A minibinder against a Gfo/Idh/MocA family oxidoreductase

A phenylalanine on a loop, flanked by histidine and glutamine, was the most distinctive residue of this site on a Gfo/Idh/MocA family oxidoreductase from Chloroflexota. The binder was a 75-residue miniprotein. All structures and mutation effects came from computation rather than experiment.

Target sequence: MSRKSARSQFGVRARIGVIGTGWWATQHHIPSLLNYPAADLVGICDLKPEKLQRAADYYDIPGRFTDHRELLAADLDGVVVAVQHAYHYQVARDALDAGVSVLVEKPMTLRAHEAWDLVDRAAAGDLHLMVGYTFHFTRHAKAAHEIVRSGRLGEIQFVSGLFATMVESYLRGRPQDYVDHFQFPVTGPEPSTYSDPAIAGGGQGVLQVTHPMGMVLWVTGLHAVEVTGFVENFDLAVDLADAFSYRLSNGGVGVMGSTGGVRPHQSPLQANTYFGSAGIIEQDLTGGILRVSYHDGTSEDFADLTGDELYPQHAPARALVDLIGKGGENRAPGTVGARVVEFLEAGYRSSAEGRTARIPARPGD

Starting binder: SYSYLLNVDIDLLNEKSQKIVRRFLRRYDEDPEFREKFYAYLDGDSSGADGEERSLMEKFVMIANIYFAMTFFLP

A model of the two together, with the target as the first chain:
Amino acid sequence: MSRKSARSQFGVRARIGVIGTGWWATQHHIPSLLNYPAADLVGICDLKPEKLQRAADYYDIPGRFTDHRELLAADLDGVVVAVQHAYHYQVARDALDAGVSVLVEKPMTLRAHEAWDLVDRAAAGDLHLMVGYTFHFTRHAKAAHEIVRSGRLGEIQFVSGLFATMVESYLRGRPQDYVDHFQFPVTGPEPSTYSDPAIAGGGQGVLQVTHPMGMVLWVTGLHAVEVTGFVENFDLAVDLADAFSYRLSNGGVGVMGSTGGVRPHQSPLQANTYFGSAGIIEQDLTGGILRVSYHDGTSEDFADLTGDELYPQHAPARALVDLIGKGGENRAPGTVGARVVEFLEAGYRSSAEGRTARIPARPGD
Amino acid sequence: SYSYLLNVDIDLLNEKSQKIVRRFLRRYDEDPEFREKFYAYLDGDSSGADGEERSLMEKFVMIANIYFAMTFFLP
Repeated sequence: MSRKSARSQFGVRARIGVIGTGWWATQHHIPSLLNYPAADLVGICDLKPEKLQRAADYYDIPGRFTDHRELLAADLDGVVVAVQHAYHYQVARDALDAGVSVLVEKPMTLRAHEAWDLVDRAAAGDLHLMVGYTFHFTRHAKAAHEIVRSGRLGEIQFVSGLFATMVESYLRGRPQDYVDHFQFPVTGPEPSTYSDPAIAGGGQGVLQVTHPMGMVLWVTGLHAVEVTGFVENFDLAVDLADAFSYRLSNGGVGVMGSTGGVRPHQSPLQANTYFGSAGIIEQDLTGGILRVSYHDGTSEDFADLTGDELYPQHAPARALVDLIGKGGENRAPGTVGARVVEFLEAGYRSSAEGRTARIPARPGD
Repeated sequence: SYSYLLNVDIDLLNEKSQKIVRRFLRRYDEDPEFREKFYAYLDGDSSGADGEERSLMEKFVMIANIYFAMTFFLP
């Protein structure tokens, strides 16, 4: 039993930091940890003293840092990394090098080699690495994972995914179109966070496709080996719409489509459908519906998700604490995050180059 | 399923949006005919609702979808 497991066995709380006090961390991760008895929120960190002070004052947090390396030196067990996309790799790497387990927000990194470097560092240090894939923590996602991984669907032959959401104003750099309906602590992102490709790394693909694609790769245990993509910005600086087709590591195939152009008065849609040799899973992530039908005519029924079950926003940070304190399953492992980054990198490259992009095999593939 | 629309945390909304959502929820909770019209509206059939009802439904759905996107879909 590792030292961290022994710490939990004797009732010692996990010492957790939060790096990045932007809108998402302030709205969700910080309160998730403050309200979790197994966690000791040691400190929060932001390069911008104004953001740091506002969040720390609101939540009455005395541990305040403007340099993440100082927070990492505060004897932490784990850290939540919720900085802007372009900074995920550097901050997560520094945490792992400091011997600190990591929950990094999605996308895990902007480049595939960065994602795999984090995976390798975590493995070498015997540290936990999670990605902020909140949908993975629903009871429907667990059920789908168990059904497919146990072989009850047979061999996966085809996967269909669609993610249509109302994020165009973020991608245009106009978060005020959404934020003006709220009050503190809901501050929304800076205008450039999702609209500037140097900060965001991409648009709809990086921001939204990562969710359903992460789900597919986690549920199936497969990875993409080649991608053909069409990525379209229209009048934005980043992509608004994506259409990807891909080949899976078992020889199966899939499609993944996405648009950020749904208007706020319209219903969003995020759904995956898995077609195996022995059955079909229909997964409605937005509506909280899971349907399983087998080729032999039998089925499994699951009660619809309601309320906080739809998107258990507190679950990822608390799952990091639980992994540190008592072990168990990592439901959003860094390896899945890395496979999603590979997919997106190849999809964008395919569109830019006008041909199918291959994803190189890794040792052990 | 449209149940996610009803999971709005009113305390996070500004005063103007709180008034809209509270007015919608009162009608939804107290008036079964309004609930039927609302589900028809969500399915693309607003013919049973008058102009005030359609405006309230539209504003509520907009606020609830933005809340859901800011709370449940995005990091």

The first mutant had arginine in place of Tyr2 and methionine in place of Leu74, both in binder loops; predicted affinity matched the starting design. Tyr2 had only grazed target Ser267, and arginine found no steady partner. Leu74 had rested against target Trp23, Val167, Tyr170 and Leu207, whereas methionine met Trp24. Binder Pro75 picked up Trp23, perhaps offsetting the loss. Neither mutation was kept.

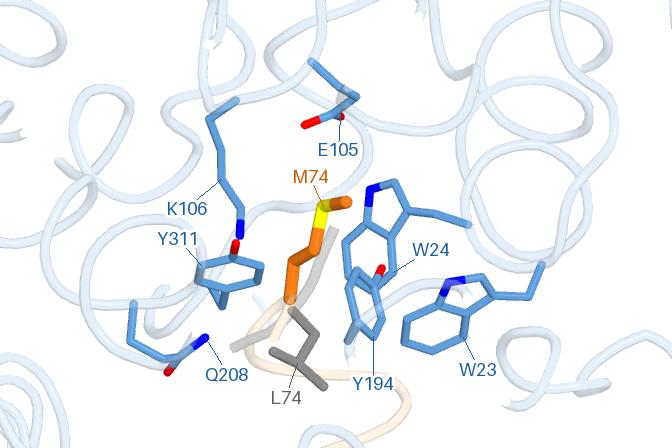
Methionine (orange) in place of Leu74 (gray), with target residues in blue, including Trp23 and Trp24. Each close-up shows one of several predicted models, with close polar atoms joined by dashes; some don't hold up in repeat predictions, and the text doesn't count them.

With leucine in place of Ile66, in the binder's fourth helix, the model bound the target just like the starting design. Leucine retained contacts with target Tyr178, Phe182 and Pro264 and added His181. The two similarly hydrophobic isomers seemed interchangeable in this setting, and isoleucine stayed.

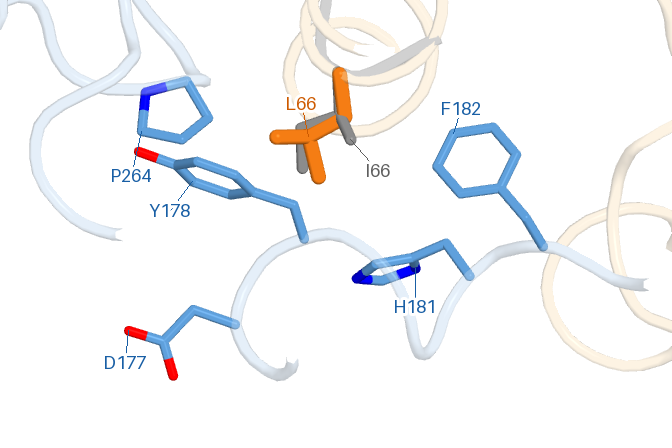
Leucine in place of Ile66, near target Tyr178, His181, Phe182 and Pro264.

In the model, lysine in place of Asp11 appeared to leave the binder no better or worse at binding. This loop position hydrogen-bonded to target Gln183 through its backbone both before and after, which probably explained why reversing the charge mattered so little. Aspartate remained.

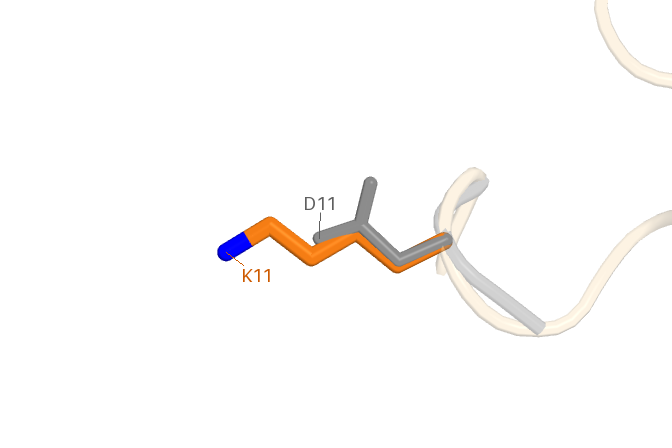
Lysine in place of Asp11, with no target residue close enough to draw.

After isoleucine went in place of Met62 and histidine in place of Tyr67, both in the fourth helix, the binder was predicted to bind tighter. Methionine had only brushed target His181 and Pro264, while the branched isoleucine settled against Pro264 and His265. Histidine lay against target Phe182, as tyrosine had. The added packing was a plausible cause, but neither mutation was tested alone. This became the best design so far.

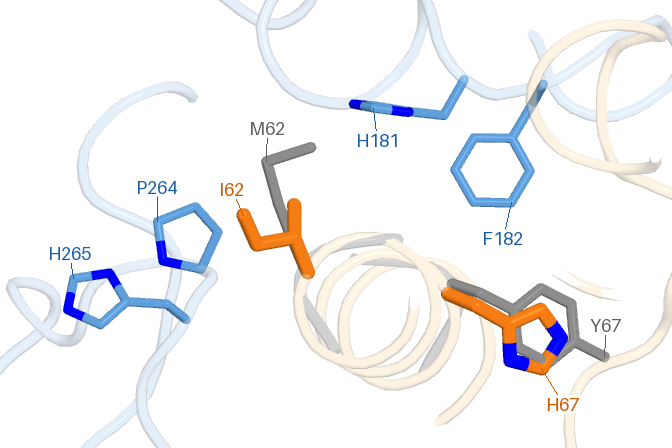
Isoleucine in place of Met62 and histidine in place of Tyr67, near target His181, Phe182, Pro264 and His265.

The next mutant carried phenylalanine in place of Asn65, in the same helix, and predicted affinity worsened. Asparagine had hydrogen-bonded to the backbone of target Pro264 and Gln266. The phenyl ring lay against His265, Gln266 and Ser267 but could not replace those bonds, and binder Tyr4, Asn7 and Val61 also lost contacts. The exposed target backbone apparently needed a polar partner, so asparagine stayed.

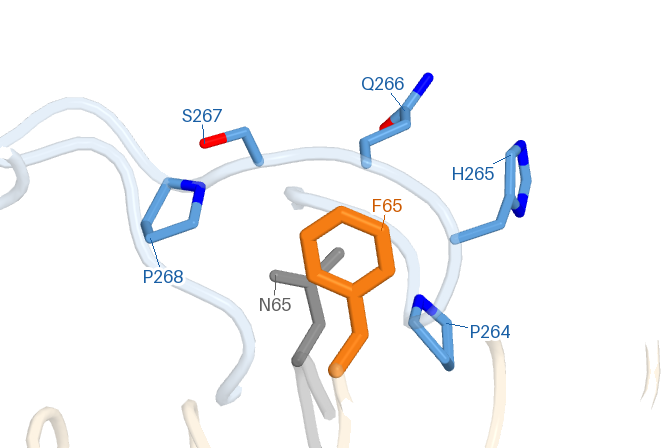
Phenylalanine in place of Asn65, beside the target stretch from Pro264 to Pro268.

Computed affinity improved with tyrosine in place of Ile66. In the best design so far, isoleucine had touched target Met166, Tyr178, His181, Phe182 and Pro264. Tyrosine gave up the first two but reached Asp177, packing against it and forming a hydrogen bond, while binder Ser17 and Ile63 gained packing with target His181. The longer reach may have helped, and tyrosine was carried forward.

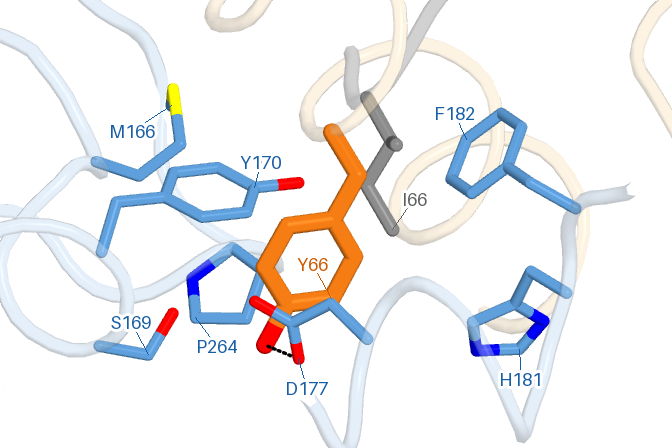
Tyrosine in place of Ile66, near target Asp177, His181, Phe182 and Pro264.

A mutant with leucine in place of the new Tyr66 showed increased predicted affinity relative to the best design so far. Leucine lost the hydrogen bond and the contact with target His181, but still touched Asp177, Phe182 and Pro264 and recovered Tyr178. This suggested that fit mattered more than the bond. Leucine had made no difference earlier, when it did not reach Asp177, so its value may have depended on the mutations at binder positions 62 and 67. It was kept.

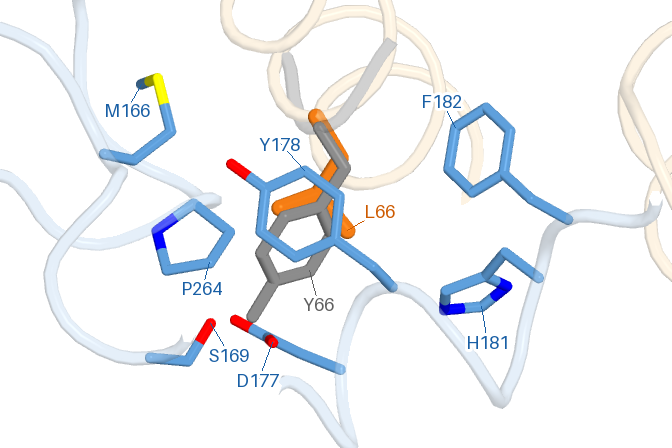
Leucine in place of Tyr66, near target Asp177, Tyr178, Phe182 and Pro264.

With arginine in place of both Leu13 and Ile62, the model bound the target far more loosely. In the binder loop, Arg13 still lay against target Phe182 and bonded to its backbone, but Leu13's backbone bond to Gln183 was gone. So were the backbone-to-backbone bonds from binder Leu12 to target Gln183 and from binder Asn14 to target His181. Arg62 lost target His265 and scarcely reached Pro264. Long charged side chains probably suited these nonpolar contacts poorly, though the blame could not be divided, and both were dropped.

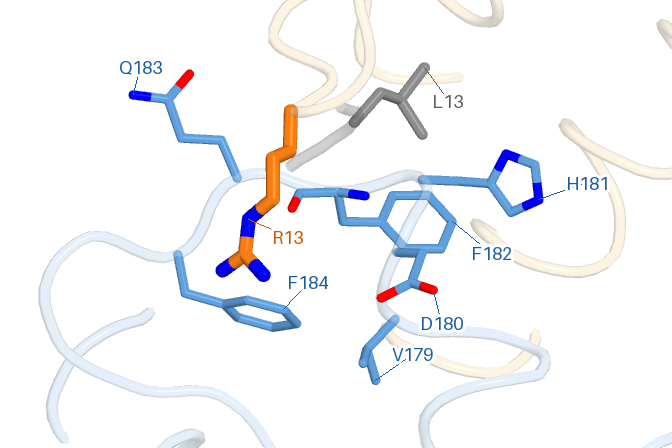
Arginine in place of Leu13, beside the target stretch from Val179 to Phe184.

In the model, threonine in place of Phe73, in the binder's terminal loop, appeared neither to help nor to harm binding. Phenylalanine had sat among target Val167, Tyr170, Tyr178, Pro189 and Tyr194. Threonine instead touched Phe163 and hydrogen-bonded to Gln208, while its backbone bonded to Lys106, Gln208 and His211. These polar contacts may have compensated for the lost aromatic packing. Phenylalanine was retained.

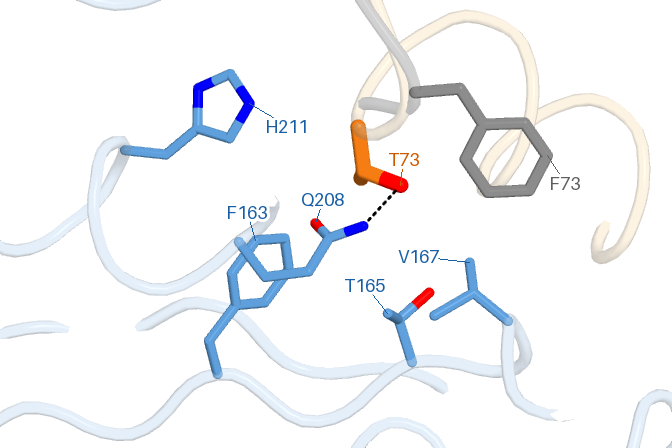
Threonine in place of Phe73, near target Phe163, Gln208 and His211, with the old binder laid onto the new pose.

After tyrosine went in place of Glu58, in the fourth helix, the binder was expected to bind more loosely. Glutamate had had no steady target partner, and tyrosine gained one in His265. However, binder Leu66 lost target Asp177 and binder Met70 lost target Tyr178, so the new contact may have come at the expense of packing farther along the helix. The mutation was discarded.

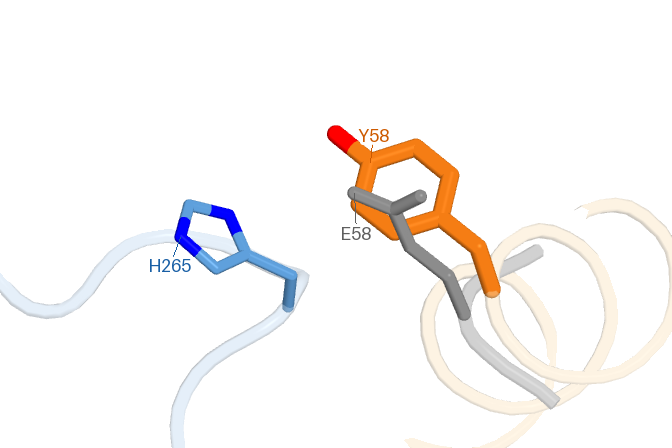
Tyrosine in place of Glu58, near target His265.

Another mutant carried tyrosine in place of Phe73, and predicted affinity worsened. The ring left phenylalanine's hydrophobic pocket for target Phe135, Thr165, Gln208 and Gln270, with hydrogen bonds to the Met166 backbone and, through its own backbone, to His211. Threonine had also left that pocket, and the contacts did not clearly explain why only tyrosine paid for it. Phenylalanine stayed.

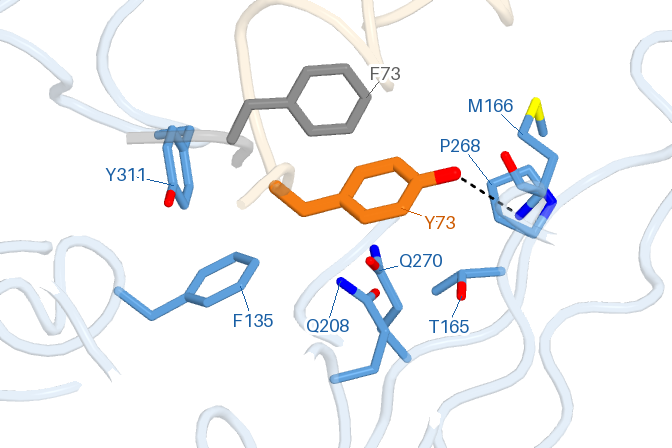
Tyrosine in place of Phe73, near target Phe135, Met166, Gln208 and Gln270, with the old binder laid onto the new pose.

Computed affinity was reduced with valine in place of Ala69, in the fourth helix. Both touched target Met166, but with valine, binder Leu66, Phe68 and Met70 lost target Asp177, Gln270 and Tyr178, respectively. The extra bulk probably kept the helix from seating as closely, and alanine remained.

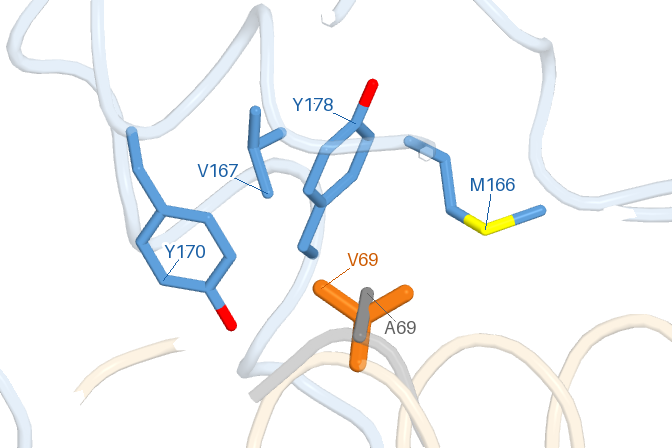
Valine in place of Ala69, near target Met166, Val167, Tyr170 and Tyr178.

A mutant with tyrosine in place of Phe72 and methionine in place of Phe73 showed decreased predicted affinity. Phe72, ending the fourth helix, had nestled against target Phe135, Phe163, His211 and Tyr311, its backbone bonded to Lys106; tyrosine kept only Tyr311. Met73 traded the aromatic pocket for target Thr165 and Met166 and a backbone bond to Gln208. Either loss could have been responsible, and neither mutation was kept.

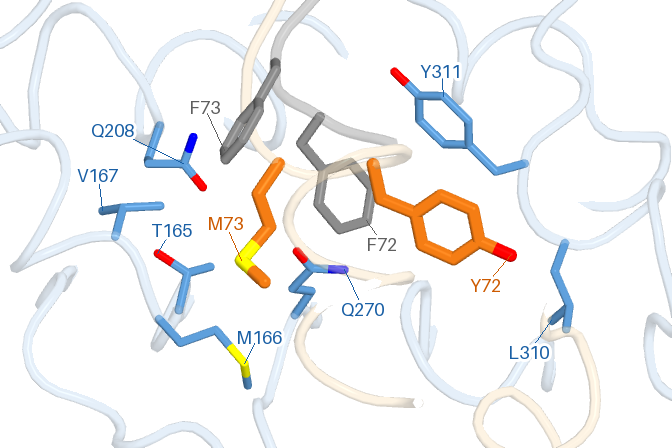
Tyrosine in place of Phe72 and methionine in place of Phe73, near target Thr165, Met166, Gln208 and Tyr311, with the old binder laid onto the new pose.

With glutamine in place of Phe72, the model bound the target more loosely. Glutamine retained target Phe135 and Tyr311 and made a backbone bond to Tyr311, but lost Phe163, His211 and the bond to Lys106. As with tyrosine, added polarity seemed ill suited to this aromatic cluster, and phenylalanine stayed.

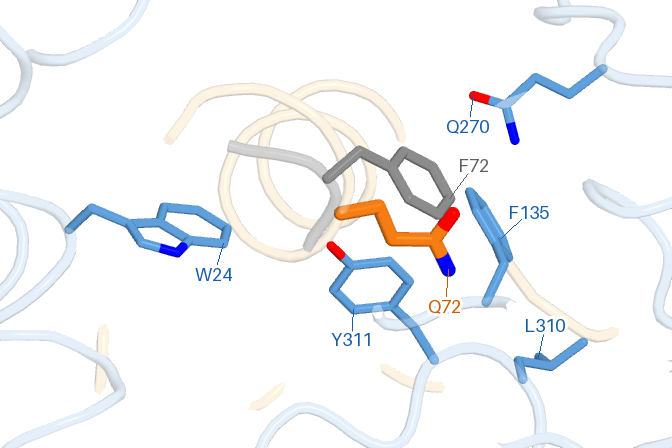
Glutamine in place of Phe72, near target Phe135 and Tyr311, with the old binder laid onto the new pose.

The best design overall had isoleucine in place of Met62, leucine in place of Ile66 and histidine in place of Tyr67. It was predicted to bind far better than the starting design, with a confidently modelled interface.

Final binder: SYSYLLNVDIDLLNEKSQKIVRRFLRRYDEDPEFREKFYAYLDGDSSGADGEERSLMEKFVIIANLHFAMTFFLP

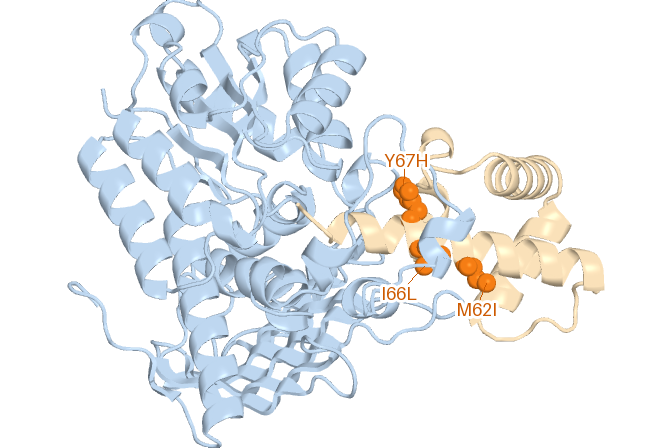
The final complex, with the target pale blue, the binder pale orange and side chains differing from the start as orange spheres.

The predictions favored a binder that surrounded target Phe182 with Leu13, Leu66, His67 and Met70, and whose loop residues 12 to 14 hydrogen-bonded to target Asp180, His181 and Gln183. Along the fourth helix, they favored hydrophobic side chains at 62 and 66 against target Pro264, asparagine at 65 for the target backbone, a small residue at 69 against target Met166, and phenylalanine at 72 in the aromatic cluster. Binder position 73 accepted phenylalanine or threonine, and position 11 either charge. The changes to avoid were arginines at 13 and 62 together, added bulk at 58, 65 or 69, glutamine at 72 and tyrosine at 73.